# Notebook: substitutions in a nanobody against maleylacetoacetate isomerase

A tyrosine stands out on the target's surface here. It lies on a helix, offering a broad aromatic face with a polar hydroxyl at its edge, and both greasy and hydrogen-bonding side chains can use it. The target is maleylacetoacetate isomerase from Hypocreales, an enzyme of tyrosine breakdown. The binder is a nanobody, a single antibody domain that makes most of its contacts through three loops, CDR1 to CDR3.

Target sequence: MDSADTFHLHTFYSSSCCQRIIIAAQLKSIPLKFSYINLTKDEQRKDDYMRRFNPSGSVPTLVVSSDTRPELIIRQSATVLEYFEERFPTQHPLLPPTDQPMHRALVRDFVNIITNDVQPPTNSRIAKRIRALRGKLDDQIEFVKTVFIDGLGAYEALLVQTGAESQSRGFTVGEEITMADICLIPAVDQALIYKLDLGFVPNIMRIYENLKKMAAFQAADWRRQEDTPEEHRV

Starting binder sequence: QVQLQESGGGLVQAGGSLRLSCAASAAISSFVAVGWYRQAPGKERAAAAAAIVGYPPEAADSVKGRFTISRDNAKNTVYLQMNSLKPEDTAVYYCAAYDATRGDTEYWGQGTQVTVSS

Backbone model:
Amino acid sequence: MDSADTFHLHTFYSSSCCQRIIIAAQLKSIPLKFSYINLTKDEQRKDDYMRRFNPSGSVPTLVVSSDTRPELIIRQSATVLEYFEERFPTQHPLLPPTDQPMHRALVRDFVNIITNDVQPPTNSRIAKRIRALRGKLDDQIEFVKTVFIDGLGAYEALLVQTGAESQSRGFTVGEEITMADICLIPAVDQALIYKLDLGFVPNIMRIYENLKKMAAFQAADWRRQEDTPEEHRV
Amino acid sequence: QVQLQESGGGLVQAGGSLRLSCAASAAISSFVAVGWYRQAPGKERAAAAAAIVGYPPEAADSVKGRFTISRDNAKNTVYLQMNSLKPEDTAVYYCAAYDATRGDTEYWGQGTQVTVSS
């Protein structure tokens, strides 16, 4: 009965938050239907989209349709990840088992560095406001790079403190992909779009290189979406 | 030092189109961002269009839907396509680029005049 639900993602190719959802859905084998919201035409700001789906005028928006339950609309990617984990807990778990609350808290601590400290200030909608203050493009770039340096630096330091370097870990926590990795990889992609030198975060880069070659992360790559412009496709 | 040189400005009637070009002396594939700025008489310089390379381009609200920034990596050239021009688009247009590989330096062209007659 619940397997008959439809999962419909309103998405845009360069959104790191949408990328998180696509990775999680790939790992859990959850089929997604896509609506491509063209942010270059402000389609996310149209009254019908904002009123019906997303009052913040952004992507992602996940719509869960059911024959037996009211429609569910989720607008925050972190909430989608938690919902998928709660709904499909045995299909590639994204968190440590419930009897390991310290490890679960650690995964979420890493997640929140990305979801609270790194992504929101570097989101194009926010970062372009920094450019607008003086009409200077380098203000946006320097601000965004500073946010990445501080946040990815903190993530790297926590990796070192939790033994990632001495263990040569290919994952943020333990020996399996978690929500932390799902949030990290899209954030590193964004940092690389800004051409940030990531030599200061070698443990992050080892994890990134390990995970980016896996099928789920390839399928979610910003250069491989149906709405990716031809000049960026791989 | 990266050199940027604009061309393609001039006089055009309202409703017309122009395409500005910005030739770069270094490979534009190394730029993090490219942009076109404009300064009307008596006004401060403001962004008309900009792009972080990899992200979709963005235009200022006043020119959205009419101006499009693009690049040709083979020619080391950045373009501004300006359609449906209005007299208030009259300004000096400057090409700008940000090159992360050269110490996070922002480079500017000398500017090209665009005049839109009513």

Residues are numbered sequentially along each chain, not by an antibody scheme. Every pose and effect below was computed by a structure prediction model, and none may hold for real binding.

The tyrosine is the target's Tyr194. In the starting pose, the binder's Val32 (CDR1), Ile52 and Tyr55 (both CDR2) lay against it. Nearby, the binder's Glu58 faced the target's Lys128 and Arg131, while its CDR3 ran close to the target's Asp138, Glu142 and Lys145. The site therefore mixes a nonpolar, aromatic patch with charges of both signs. Each round below tested one or two substitutions on the baseline, the best design so far.

## Round 1: aspartate in place of Glu58

Should the binder carry aspartate in place of Glu58, its affinity for the target was predicted to rise by a large margin. This became the baseline.

Residue 58 sits in CDR2. The original glutamate formed salt bridges with the target's Lys128 and Arg131. Aspartate kept both and also rested against Lys128. Elsewhere, the binder's Ala47 gained a backbone-to-backbone hydrogen bond with the target's Gly135, while its Glu106 no longer packed against Asp138. The likely reason is that the shorter acid kept the negative charge this basic pair calls for, and fitted more snugly.

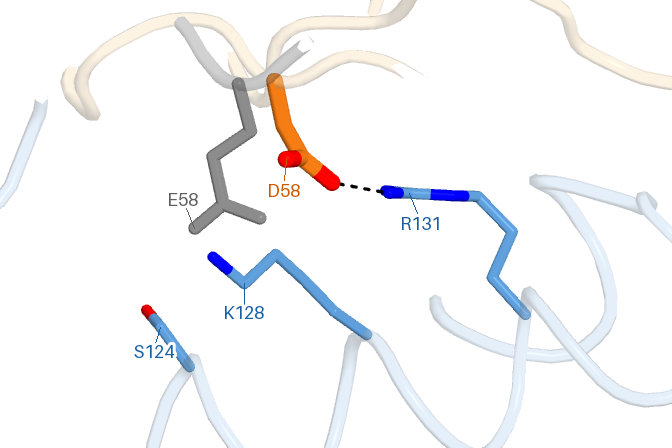
Close-up of aspartate in place of Glu58, with the old side chain gray, the new one orange and the target's Ser124, Lys128 and Arg131 blue. Dashes in these pictures mark polar contacts in a single prediction; a bond that most other predictions lack is treated as absent in the text.

## Round 2: valine in place of Ile52

Valine in place of Ile52 was, by prediction, a heavy loss for binding. The baseline stayed as it was.

In CDR2, Ile52 had lain against the target's Ile141 and Tyr194. The valine variant gave no pose firm enough to trust, so its contacts cannot be compared. Valine is also nonpolar but smaller, and may have covered too little of this greasy patch.

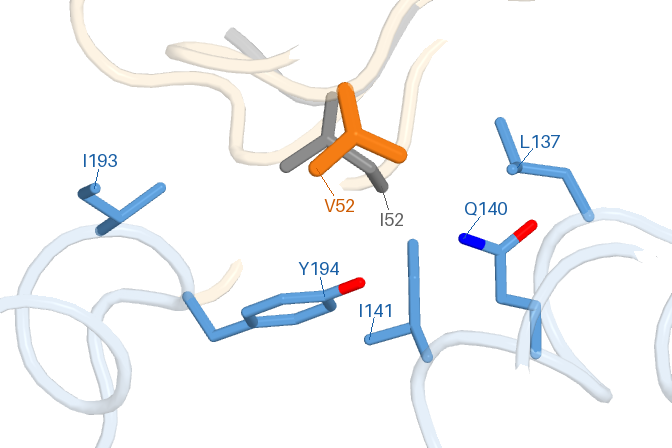
Close-up of valine in place of Ile52, with the target's Leu137, Gln140, Ile141, Ile193 and Tyr194.

## Round 3: valine in place of Gly54

Valine in place of Gly54 likely disfavored complex formation, and the predicted drop was large. The baseline was kept.

Gly54, also in CDR2, had made only light contact with the target's Tyr13, Ile193, Trp222 and His232. Valine packed against Ile193 and Trp222, and the residue's backbone hydrogen-bonded to His232. The binder's Ala50 also came to rest on Arg131. Against these gains, the binder's Asp58 lost its salt bridge with Arg131, and Lys64 lost its own with Asp42. Those lost charge pairs probably cost more than the new nonpolar contact returned.

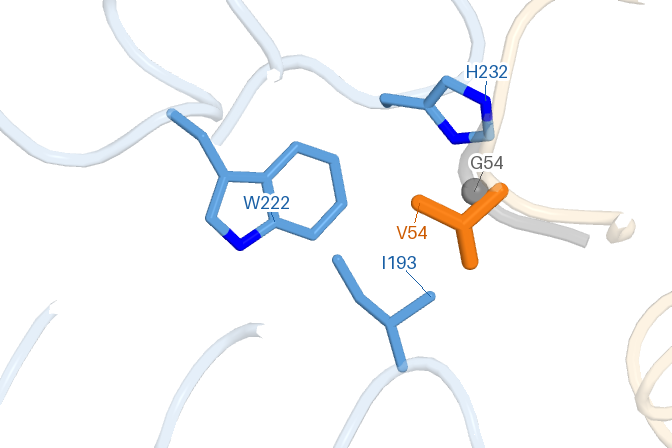
Close-up of valine in place of Gly54, with the target's Ile193, Trp222 and His232.

## Round 4: leucine in place of Val53 and valine in place of Tyr55

The variant with leucine in place of Val53 and valine in place of Tyr55 showed far poorer predicted binding. The baseline was unchanged.

Both residues belong to CDR2. Val53 had no steady contact with the target, whereas Tyr55 hydrogen-bonded to Gln190 and packed against Gln190, Ile193 and Tyr194. Neither new side chain was placed reliably. Valine lacks tyrosine's ring and hydroxyl, which may account for some of the loss, but the two substitutions came together and their shares cannot be separated.

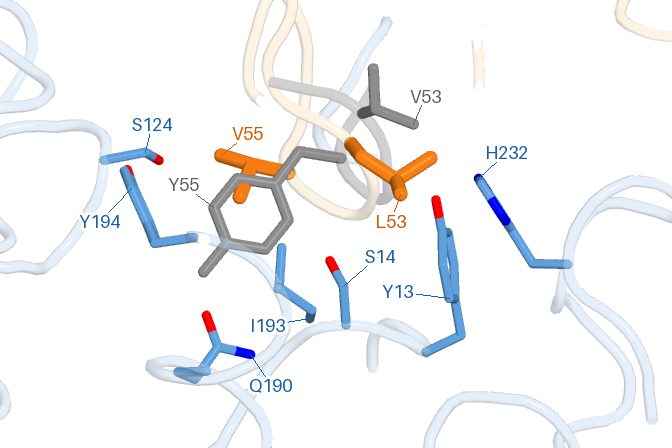
Close-up of valine in place of Tyr55 and leucine in place of Val53, with target residues including Tyr13, Gln190, Ile193, Tyr194 and His232.

## Round 5: tryptophan in place of Phe31 and glutamate in place of Ala100

The binder was changed by tryptophan in place of Phe31 and glutamate in place of Ala100. What followed for predicted binding was impairment, and the baseline stood.

Residue 31 is in CDR1, where phenylalanine and tryptophan alike only brushed the target's Lys195. Residue 100 is in CDR3. Alanine there had touched Lys145 and Lys195 lightly, and glutamate formed a salt bridge with Lys145. Yet the binder's Asp104 lost its salt bridge with that same lysine, and the backbone of Ser29 lost a hydrogen bond to Lys195. The new acid seems to have replaced a charge pair rather than added one. Which substitution did the harm remains open.

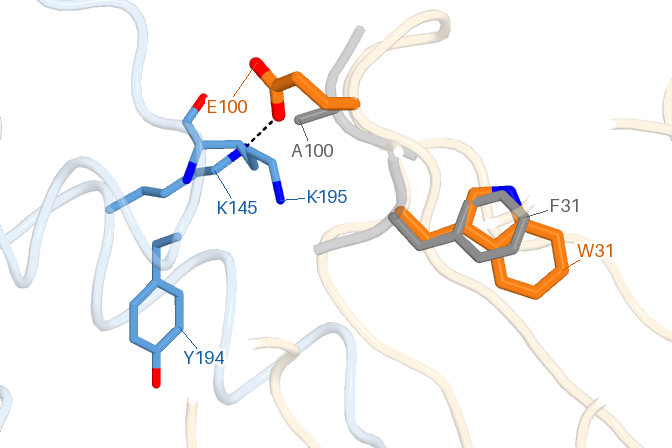
Close-up of glutamate in place of Ala100 and tryptophan in place of Phe31, with the target's Lys145, Tyr194 and Lys195.

## Round 6: methionine in place of Tyr55

Assessed methionine in place of Tyr55; the binder was predicted to underperform the baseline, which was retained.

This round tested position 55 alone. Methionine still packed against the target's Ile193 and Tyr194, but the hydrogen bond to Gln190 and the packing on it were gone. The binder's Tyr98 gained a hydrogen bond to Glu142, while Tyr37 came away from Lys136 and Pro56 from Tyr13. Methionine is nonpolar and flexible, so it could meet the greasy neighbors but probably not replace tyrosine's polar contact.

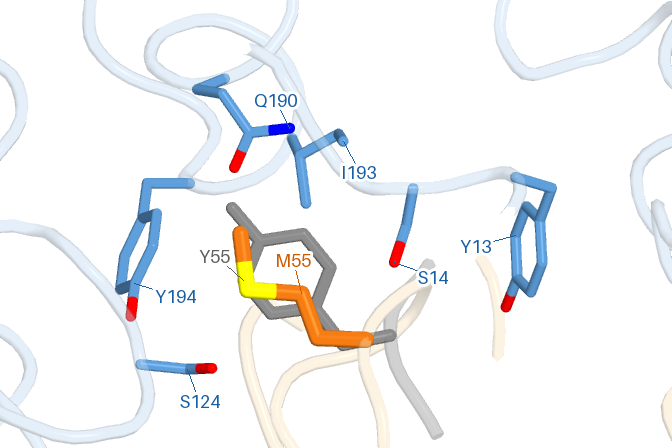
Close-up of methionine in place of Tyr55, with target residues including Tyr13, Gln190, Ile193 and Tyr194.

## Round 7: isoleucine in place of Val32

Should the binder carry isoleucine in place of Val32, its affinity for the target was predicted to fall. The baseline remained.

Val32, in CDR1, packed against the target's Ile141, Tyr194 and Lys195, and isoleucine met the same three residues. The one recorded loss was a salt bridge between the binder's Arg71 and the target's Glu231. That may have contributed, but the local contacts do not explain the result.

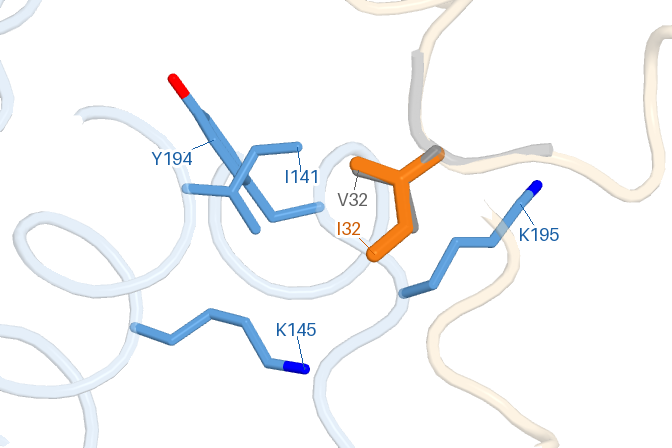
Close-up of isoleucine in place of Val32, with the target's Ile141, Lys145, Tyr194 and Lys195.

## Round 8: tryptophan in place of Ser30

Tryptophan in place of Ser30 was a predicted loss for binding, and the baseline carried on.

Ser30 lies in CDR1, at the rim of the contact area. Serine had only grazed the target's Lys195, and the much larger tryptophan did no more. No other contact changed, so the contacts give no reason for the drop.

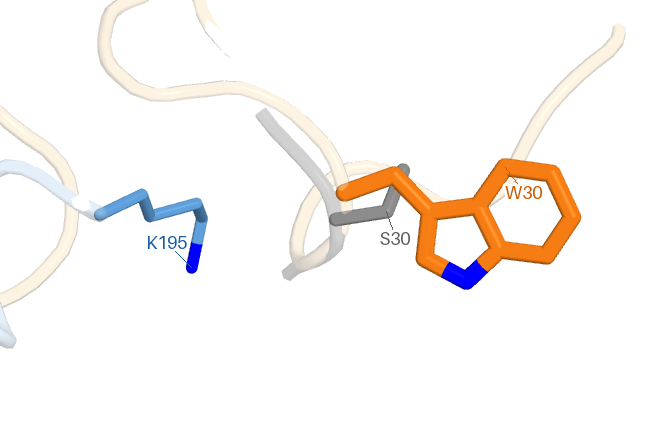
Close-up of tryptophan in place of Ser30, with the target's Lys195.

## Round 9: valine in place of Phe31 and histidine in place of Val53

Valine in place of Phe31 with histidine in place of Val53 likely favored complex formation, according to the prediction. The pair became the baseline.

In CDR1, valine touched the target's Lys195 as lightly as phenylalanine had. In CDR2, position 53 went from no steady contact to a light one with Ile193 and His232. Several contacts disappeared: the hydrogen bond from the backbone of Ser29 to Lys195, the packing of Tyr37 on Lys136, and the salt bridge between the binder's Arg71 and the target's Glu231. The contacts therefore do not explain the gain, nor can it be assigned to either substitution.

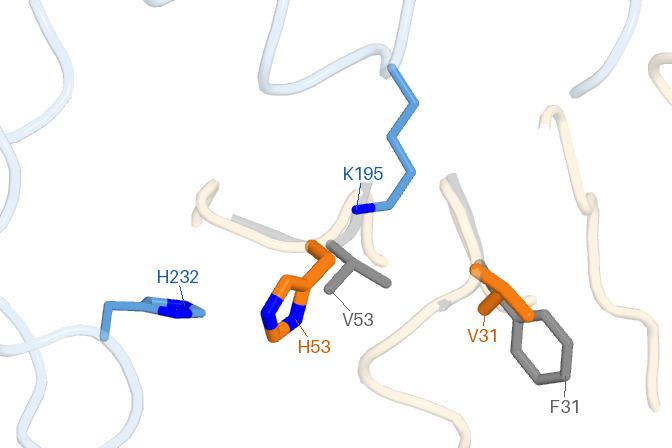
Close-up of histidine in place of Val53 and valine in place of Phe31, with the target's Lys195 and His232.

## Round 10: arginine in place of Asp104

The variant with arginine in place of Asp104 showed better predicted binding and became the baseline.

In CDR3, Asp104 had a salt bridge with the target's Lys145 but also sat near Glu142, which carries the same charge. Arginine gave up the salt bridge and made light contact with Asp138. Elsewhere, the backbone of Ser29 hydrogen-bonded to Lys195, and Tyr37 packed on Lys136 and Leu137, though Ala33 left Leu137. The binder's Glu106 was also no longer crowded against Asp138. A positive charge probably suits the acidic Asp138 and Glu142 better than a negative one.

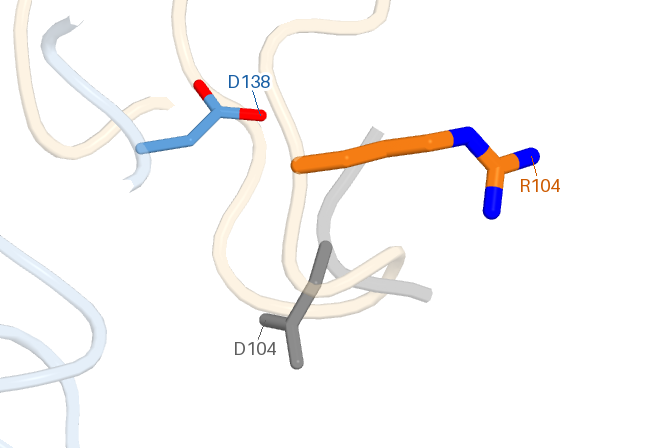
Close-up of arginine in place of Asp104, the old binder laid onto the new pose, with the target's Asp138.

## Round 11: asparagine in place of Gly103

The binder was changed by asparagine in place of Gly103. What followed for predicted binding was no net effect, so the baseline was not replaced.

Gly103, in CDR3, had lightly touched the target's Glu142. Asparagine formed a hydrogen bond to Lys145 instead. One polar contact with a lysine may simply add little here.

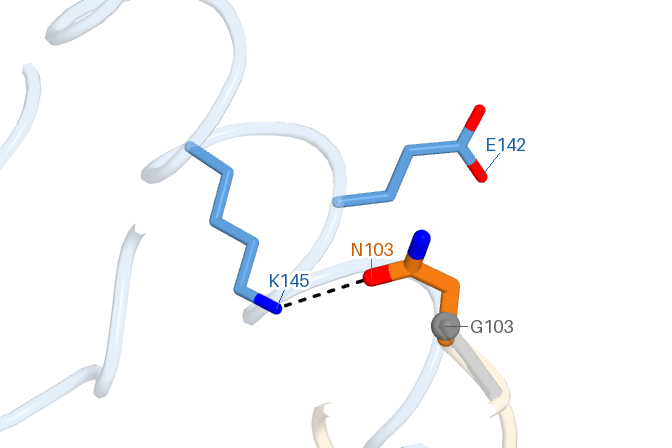
Close-up of asparagine in place of Gly103, with the target's Glu142 and Lys145.

## Round 12: aspartate in place of Ala50 and arginine in place of Gly54

Assessed aspartate in place of Ala50 with arginine in place of Gly54; the binder was predicted to underperform the baseline by a wide margin. The baseline held.

Both sites are in CDR2. Ala50 had packed against the target's Leu137, and the backbone of Gly54 had hydrogen-bonded to Tyr13. The variant yielded no trustworthy pose. Aspartate would bring a charge toward nonpolar Leu137, a plausible source of trouble, but the blame cannot be divided between the two.

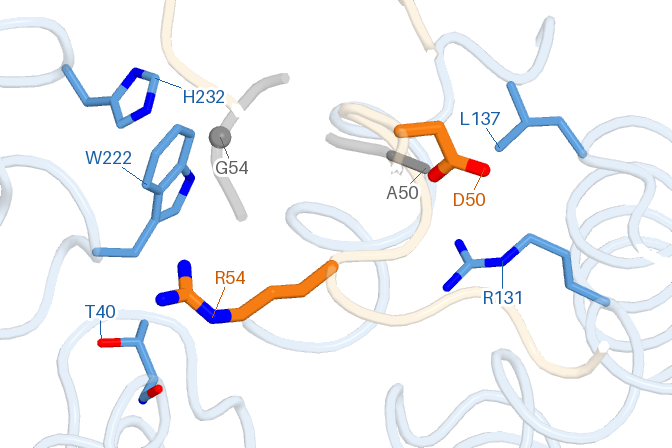
Close-up of arginine in place of Gly54 and aspartate in place of Ala50, the variant laid onto the earlier design's pose, with the target's Thr40, Arg131, Leu137, Trp222 and His232.

## Round 13: tyrosine in place of Val34

Should the binder carry tyrosine in place of Val34, its affinity for the target was predicted to hold steady. The baseline was left alone.

Val34 is in CDR1 and made only slight contact with the target's Leu137. Tyrosine did the same, which agrees with the flat result.

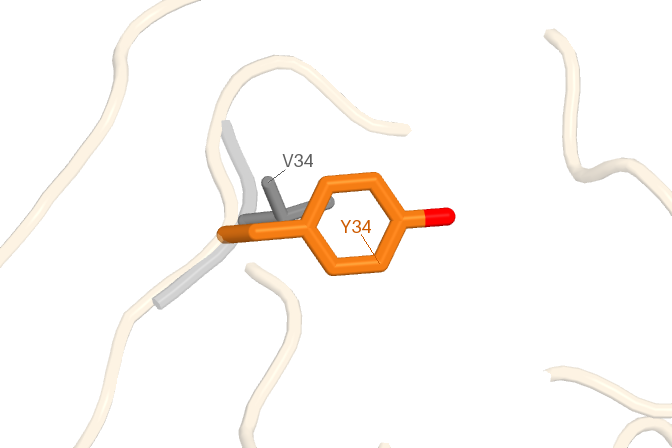
Close-up of tyrosine in place of Val34, with no target residue close enough to be drawn.

## Round 14: leucine in place of Tyr98

Leucine in place of Tyr98 was a predicted loss for binding, and the baseline again stayed.

Tyr98, in CDR3, packed against the target's Asp138 and Ile141 and hydrogen-bonded to Glu142. Leucine kept the packing and added Leu137, but it has no polar group and the hydrogen bond vanished. The binder's Ala33 gained contact with Leu137, while Tyr37 lost its own there and the backbone of Ser29 let go of Lys195. Losing the polar contact with Glu142 probably mattered.

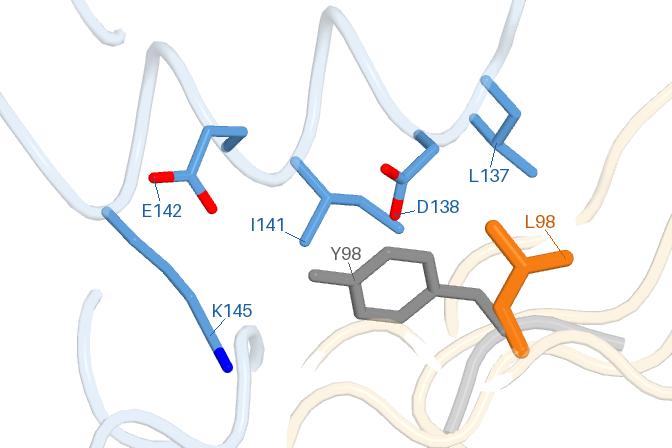
Close-up of leucine in place of Tyr98, with the target's Leu137, Asp138, Ile141, Glu142 and Lys145.

## The design that came through

The best design was the baseline set in round 10. It carries aspartate at 58, valine at 31, histidine at 53 and arginine at 104, and was predicted to bind far better than the start.

Final binder sequence: QVQLQESGGGLVQAGGSLRLSCAASAAISSVVAVGWYRQAPGKERAAAAAAIHGYPPDAADSVKGRFTISRDNAKNTVYLQMNSLKPEDTAVYYCAAYDATRGRTEYWGQGTQVTVSS

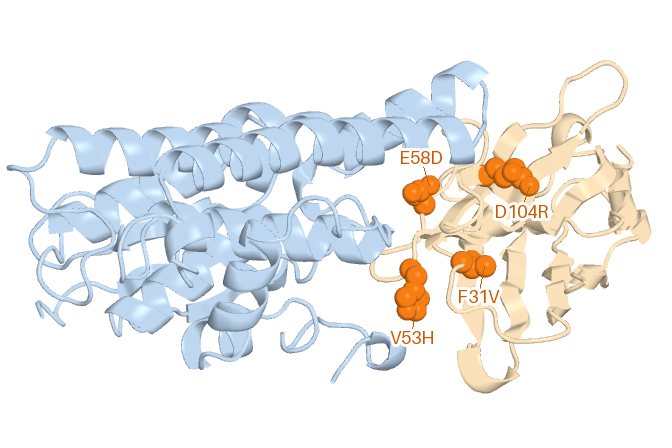
The whole final complex, target pale blue and binder pale orange, with the side chains that differ from the start as orange spheres.

## What this target wants from a binder

The predictions favor an acid at binder position 58, facing the target's Lys128 and Arg131, with aspartate preferred to glutamate. Around the target's Tyr194, they favor isoleucine at 52 over valine, and valine at 32 over isoleucine, so small changes in nonpolar bulk count in both directions.

Position 55 wants tyrosine, which joins aromatic packing to a hydrogen bond with Gln190. Methionine alone did worse. Position 98 also wants tyrosine, whose hydrogen bond to Glu142 leucine could not supply. At 104, near Asp138 and Glu142, a positive charge was favored over a negative one.

Glycine is the safest choice at 54: valine alone was strongly disfavored, and arginine failed alongside aspartate at 50. That pairing also makes a charge at 50 a risk, though an unproven one. Valine at 31 and histidine at 53 were favored only as a pair. Tryptophan at 30 is best avoided, while 34 and 103 tolerated the single change tried at each. More broadly, a new contact was no guarantee of a gain, especially when existing charge pairs were lost elsewhere.